# Reshaping a minibinder against a bacterial cyclase

A phenylalanine on a helix of this bacterial cyclase stands out in a site otherwise rich in lysines and other polar residues. The binder facing it is a 67-residue minibinder. Every structure and outcome here is computed, with no affinity measurement behind it.

Target sequence: MYRIIVTAEVEDAKKWEKGFRTHGDLFRDQTITALHFTVTKQNEACLYIECDDADTYFKLMDSDATAKAMKFDGVKRETVKIYQLDKVFDL

Starting binder: SVSFLDLDDAEEDVLREALDHLDELDARNPHITERELSRYIQAAMEAVKDGMSADETKALLDALVNQ

Predicted starting complex, target first:
Amino acid sequence: MYRIIVTAEVEDAKKWEKGFRTHGDLFRDQTITALHFTVTKQNEACLYIECDDADTYFKLMDSDATAKAMKFDGVKRETVKIYQLDKVFDL
Amino acid sequence: SVSFLDLDDAEEDVLREALDHLDELDARNPHITERELSRYIQAAMEAVKDGMSADETKALLDALVNQ
Repeated sequence: MYRIIVTAEVEDAKKWEKGFRTHGDLFRDQTITALHFTVTKQNEACLYIECDDADTYFKLMDSDATAKAMKFDGVKRETVKIYQLDKVFDL
Repeated sequence: SVSFLDLDDAEEDVLREALDHLDELDARNPHITERELSRYIQAAMEAVKDGMSADETKALLDALVNQ
């Protein structure tokens, strides 16, 4: 299981979320098993993602299908940042 | 159920227009839960894939919200 943070600027937070919620099948293809997110009044989206296969996830993030979804949602593609969380602090 | 990946460009345009309408309904109906919202969005995608027009899909959303 892999843990990933995604941040991006979006054109409009409300429009982004409505579009974003249409992509469940794409997210399953990306091997996402859990997805928690927020979008701010400053049009910033932040996602926490768990996936089974990080290589498949990153391959599909570069796919035409994902590009189409991001365009539909109004994501500013150049602002997308992806962070794979690979360190742990045991409490 | 219908996937966004199955929609062509024309169906996407209809969906976008229906979702913009849903934004207005959402703003006027503060009691809509996230679960209900997800159901309405899925219904809109299915309607668009079934060949409904933007106006027909908006009317469907109005009916769902007002139940």

That phenylalanine, target F72, touches binder F4 in the N-terminal loop and several residues of the binder's first helix. Further along, this helix meets target K14 and K18, while the binder's second helix covers target K18, R21 and T22. Each candidate is made from, and compared with, the baseline: the best design so far.

## F4Y

What happens when binder F4, in the loop, becomes tyrosine? The candidate is predicted to bind far more weakly. The phenylalanine nestles among target T22, H23, K68, A69 and F72, whereas the tyrosine lies against target D25, L26 and D29. The original pocket probably cannot accommodate the added hydroxyl.

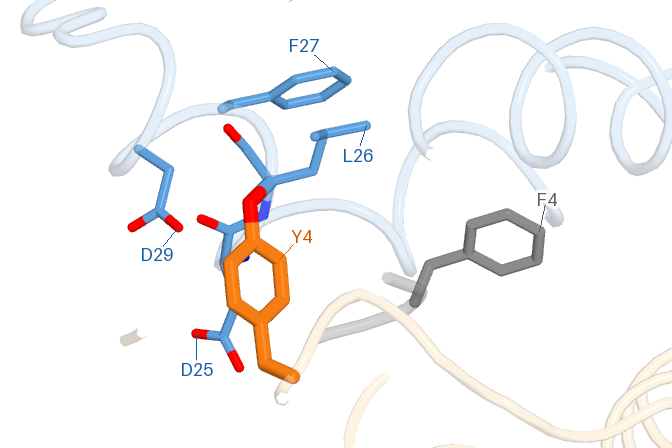
F4Y with the old binder laid onto the new pose, showing the old side chain in gray, the new in orange, and target D25, L26, F27 and D29 in blue. In every panel, a dashed line is a polar contact in that particular model; the description keeps to bonds found in a majority of the models.

## E12Q

Does the charge of binder E12, in the first helix, matter? With glutamine, predicted binding is about the same. Contact with target K68, including a salt bridge, disappears, while contact with target F72 remains. The bridge seems to add little, and the baseline keeps E12.

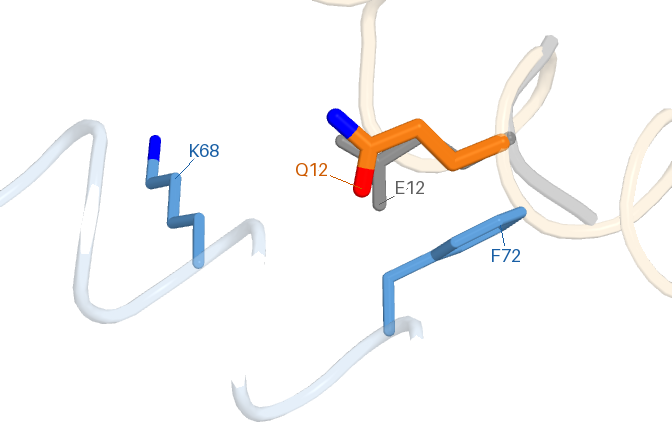
E12Q beside target K68 and F72.

## R16N/L22R/D26M

How do these three changes along the binder's first helix fare? They bring a large predicted loss. In the baseline, binder R16 rests on target F72, and binder L22 and D26 flank target K18, the aspartate forming a salt bridge. The candidate cannot be placed reliably. Removing an acid and adding an arginine near a lysine may be unfavorable, but no single change can be blamed.

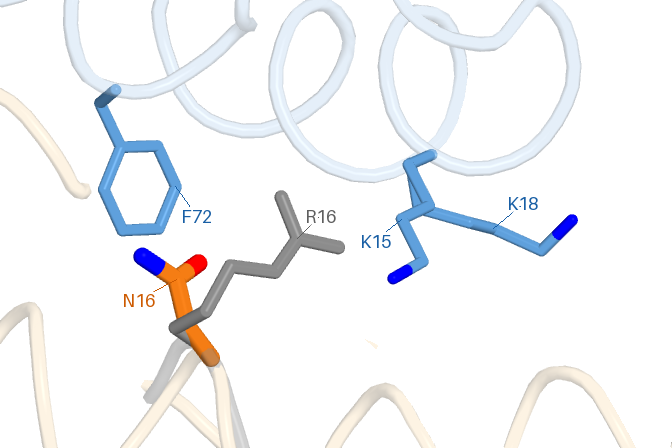
R16N, with the candidate laid onto the earlier pose, near target K15, K18 and F72.

## S3Y

What does tyrosine do in place of the binder's loop residue S3? By the model, the candidate is far less likely to bind. The serine hydrogen-bonds to target D25, while the tyrosine version has no dependable bound arrangement. A bulky ring may crowd this part of the loop.

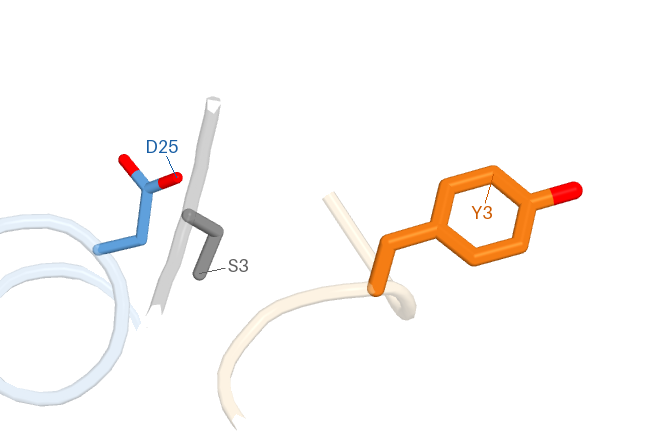
S3Y laid onto the earlier pose, beside target D25.

## D9G

What if binder D9, early in the first helix, loses its side chain? The prediction hardly moves, and the baseline stands. The aspartate forms a salt bridge with target K68, whereas glycine makes no lasting contact. As with E12Q, one bridge to this lysine appears dispensable.

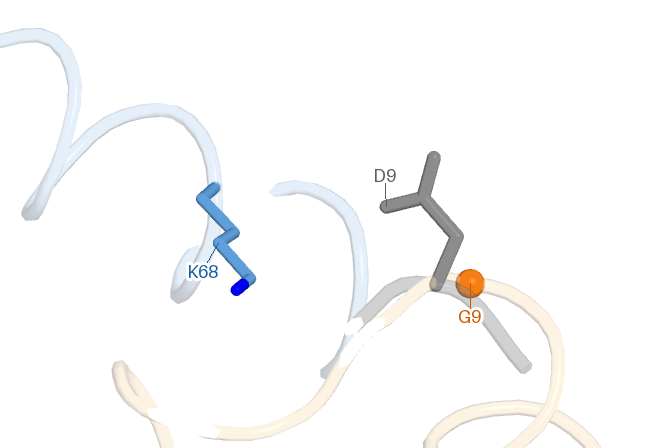
D9G beside target K68.

## D23N

How does an amide compare with the acid at binder position 23, in the first helix? The candidate is predicted to bind more tightly and becomes the baseline. Asparagine still lies against target K14 and K18, with a hydrogen bond to K18 replacing the salt bridge. A neutral group of the same size may cost less to withdraw from water.

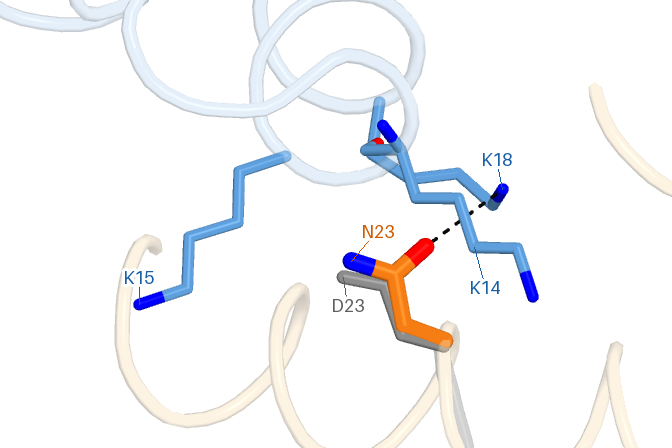
D23N among target K14, K15 and K18.

## R16N/N23Q/E34Y

What comes of these changes across the binder's first and second helices? The candidate underperforms badly in silico. In the baseline, binder R16 hydrogen-bonds to the backbone of target K15 and F72, binder N23 to target K18, and binder E34 pairs with target R21. All three interactions are put at risk, but the new placement is too uncertain to show which matters.

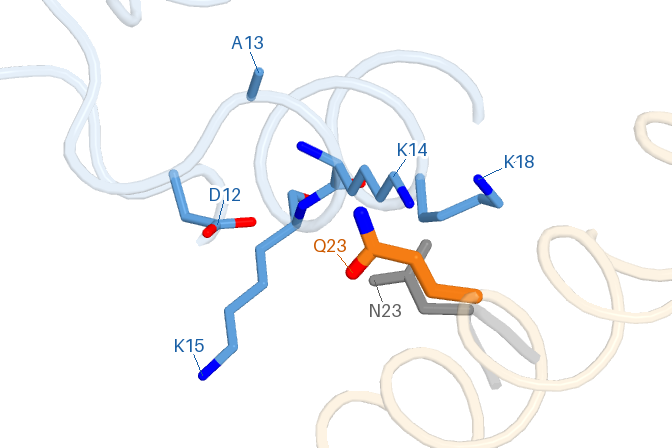
N23Q, with the candidate laid onto the earlier pose, near target K14, K15 and K18.

## D26H

What does histidine do at binder position 26, in the first helix? Predicted binding stays level, so D26 is retained. The aspartate's packing and salt bridge with target K18 give way to a hydrogen bond, which suggests that this lysine accepts either kind of polar partner here.

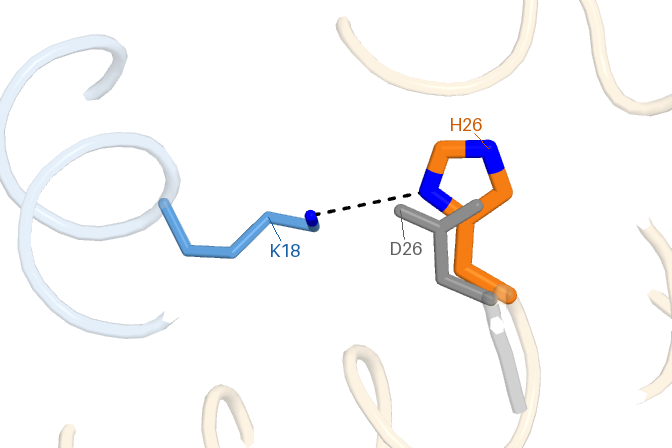
D26H beside target K18.

## S3G

What if binder S3, in the loop, becomes glycine? The result is a predicted gain, and the change is carried forward. The serine's hydrogen bond to target D25 goes, and glycine only grazes that residue. Instead, the backbones of binder F4 and L5 hydrogen-bond to target D25, and L5 also leans against it. Glycine's small size and flexibility probably let the loop settle differently, consistent with the poor showing of tyrosine.

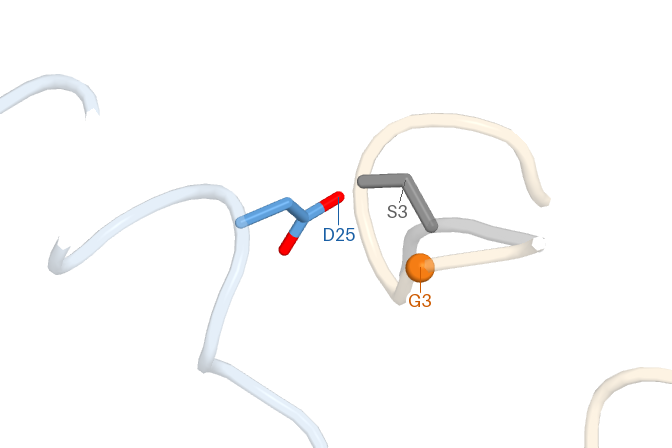
S3G beside target D25.

## L37Y

How does tyrosine fare in place of binder L37, in the second helix? Binding is predicted to be much weaker. The leucine sits against target K18, whose long hydrocarbon stem suits a nonpolar neighbor. No trustworthy pose emerges for the candidate, so crowding by the larger ring is only a possible explanation.

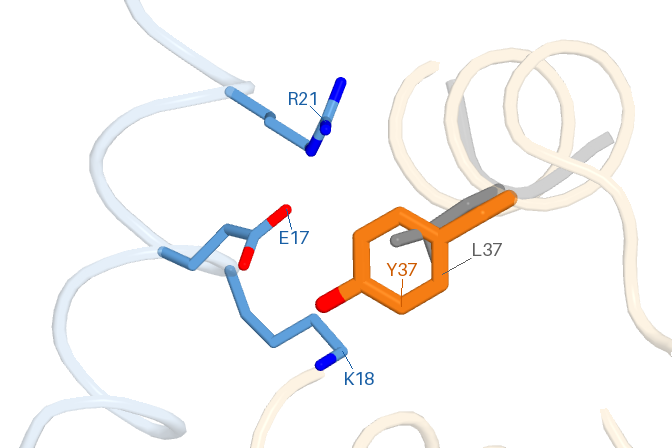
L37Y laid onto the earlier pose, near target E17, K18 and R21.

## A27D/E34D/S38D

What do three aspartates do, one in the binder's first helix and two in its second? By the model, this candidate is more likely to bind, and it becomes the baseline. Binder D27 forms a salt bridge with target K14, where alanine had no stable contact. Binder D34 keeps the bridge to target R21 and now rests against it, though close to the like charge of target E17. Binder D38 also bridges to R21, which serine only brushed.

Meanwhile, the binder loop loses its backbone hydrogen bonds to target D25, and binder L5 shifts to target A65. Better charge pairing plausibly explains the gain, but no change is tested alone.

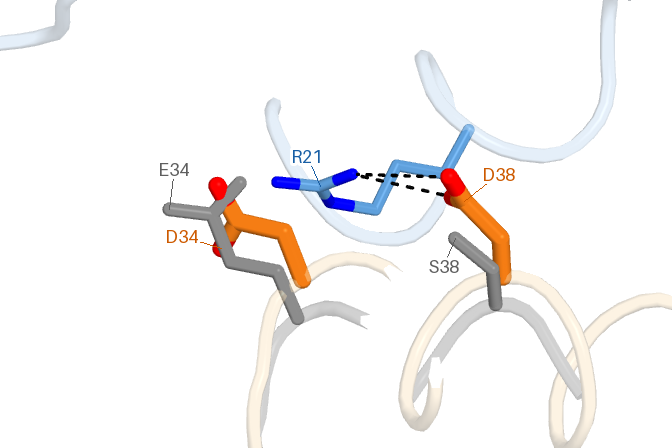
E34D and S38D around target R21.

## G3W/L5F/N23Y

What follows from two new aromatic residues in the binder's loop and one in its first helix? The predicted loss is large. Binder W3 reaches target T22, G24 and D25, and binder F5 spreads from target A65 to L26, K68 and A69. However, binder Y23 touches only target K14, giving up the asparagine's hydrogen bonds to target K18 and the K14 backbone. Binder L22 also leaves K18. These losses may outweigh the added loop contacts, though the changes cannot be separated.

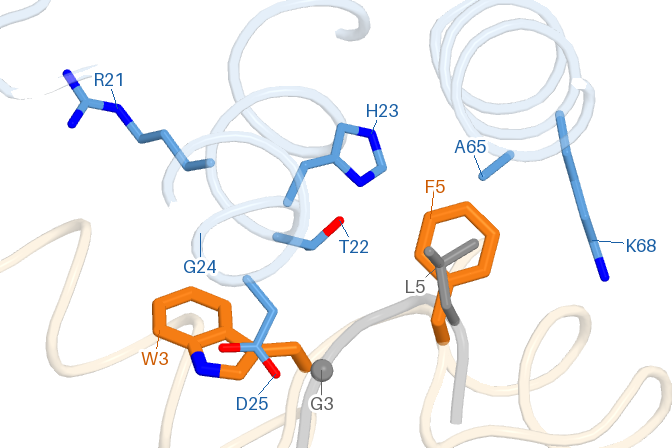
G3W and L5F near target T22, G24, D25, A65 and K68.

## F4P/R16K/N23R

How does a proline in the binder's loop combine with lysine and arginine in its first helix? The candidate is expected to bind far more weakly. Its position on the target is unresolved. The changes remove the pocket-filling ring of binder F4, replace binder R16 at target F72, and put a positive charge where binder N23 met target K14 and K18. Any of these could contribute.

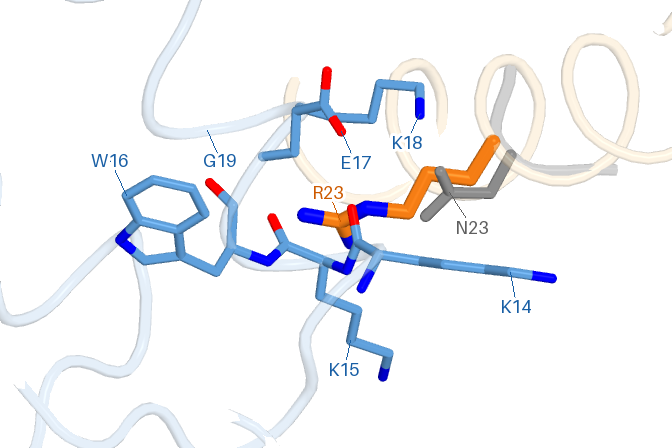
N23R, with the candidate laid onto the earlier pose, near target K14, K15 and K18.

## L5A/E12L/M45Q

What happens with one change each in the binder's loop, first helix and second helix? The candidate performs about like the baseline in silico and is not adopted. Binder A5 loses the leucine's contact with target A65, binder L12 trades a salt bridge with target K68 for contact with target F72, and binder Q45 touches target T22 as methionine did. Binder D9 now bridges to K68, and binder F4 gains a backbone-to-backbone hydrogen bond with T22. These positions may be tolerant, or the effects may cancel.

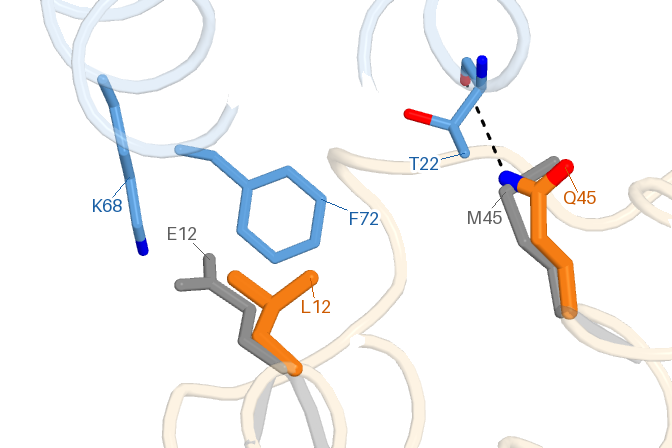
E12L and M45Q with target T22, K68 and F72.

## L22Y

What does tyrosine do in place of binder L22, in the first helix? It produces a large predicted loss. Both side chains touch target K18, but binder N23 loses its hydrogen bond to the target K14 backbone, and binder L5 leaves target A65. The ring may nudge the binder out of position, although these modest shifts do not fully explain the drop.

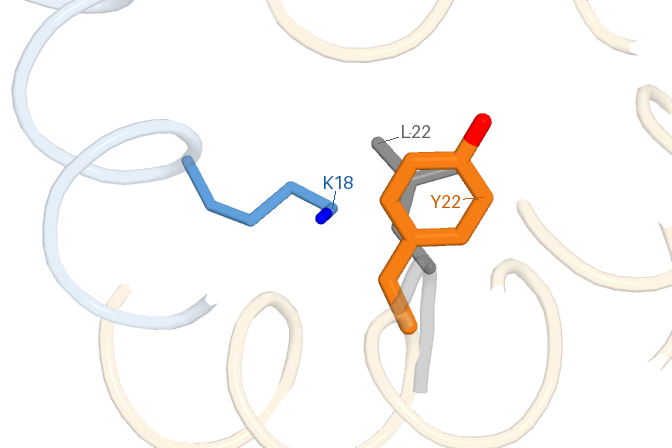
L22Y beside target K18.

## R16F

How does phenylalanine compare with arginine at binder position 16, in the first helix? The candidate underperforms in silico. The ring still touches target F72 but cannot make the arginine's hydrogen bond to that residue's backbone. The loop also shifts, with binder F4 exchanging target T22 for A65. Arginine's polar tip seems to supply something that packing alone does not.

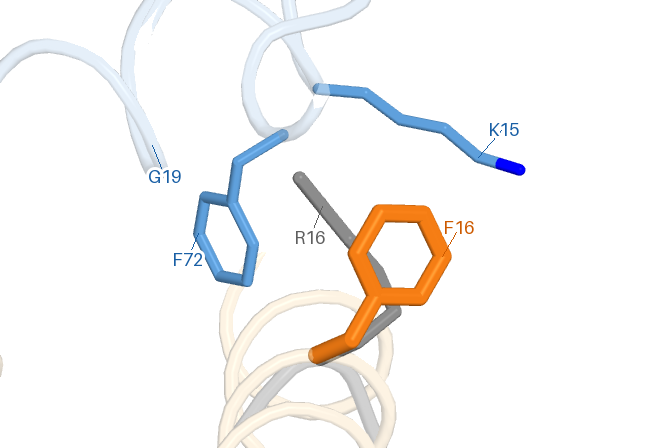
R16F near target K15, G19 and F72.

## S1Y/R16E/N23L

What results from tyrosine at the binder's N-terminus, together with two first-helix changes? By the model, binding is much less likely. Where serine only skimmed target D25, binder Y1 contacts target F20, A69, M70 and V75 and hydrogen-bonds to target W16, Y57 and D73. Binder E16 gains a salt bridge with target K15 but loses the bond to the target F72 backbone. Binder L23 loses the asparagine's hydrogen bonds and its contact with target K18. The lost bonds may matter more than the new contacts, but individual effects are unknown.

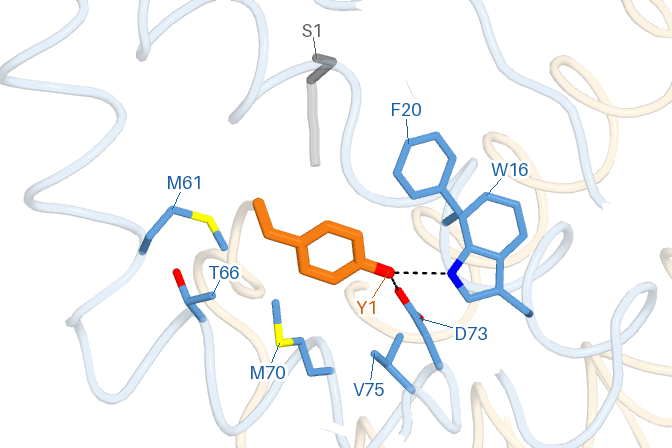
S1Y, with the old binder laid onto the new pose, among target W16, F20, M70, D73 and V75.

## The resulting design

The best design carries S3G/D23N/A27D/E34D/S38D. It is predicted to bind far more tightly than the starting binder, and its interface is modelled with confidence.

Final binder: SVGFLDLDDAEEDVLREALDHLNELDDRNPHITDRELDRYIQAAMEAVKDGMSADETKALLDALVNQ

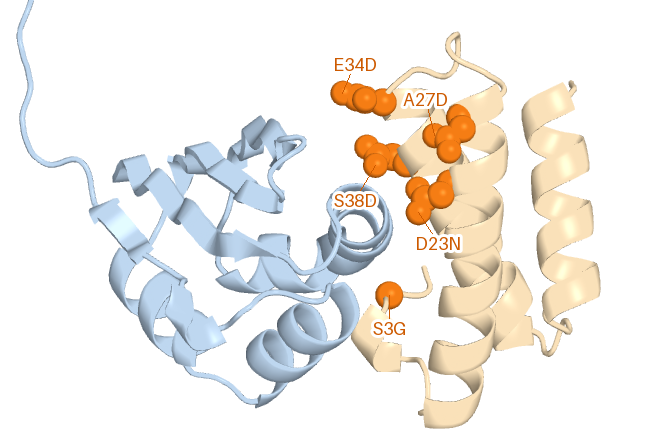
The whole final complex, with the target in pale blue, the binder in pale orange and side chains that differ from the start as orange spheres.

## What this target wants

Around target F72, the predictions favor phenylalanine at binder position 4 and arginine at 16, which offers both packing and a hydrogen bond to the target backbone. Glycine is preferred at binder position 3. Binder L15, L19 and I41 supply further nonpolar contact, though none is varied here.

Around target K14, K18 and R21, the predictions favor leucines at binder positions 22 and 37, asparagine at 23, a polar partner at 26, and aspartates at 27, 34 and 38 as a group. Individual salt bridges to target K68 appear optional.

The predictions argue against tyrosine at binder positions 3, 4, 22 and 37, and against phenylalanine at 16. Every replacement of binder N23 also fares poorly, although always alongside other changes. Added bulk, even when it brings new contacts, yields no predicted gain in these candidates.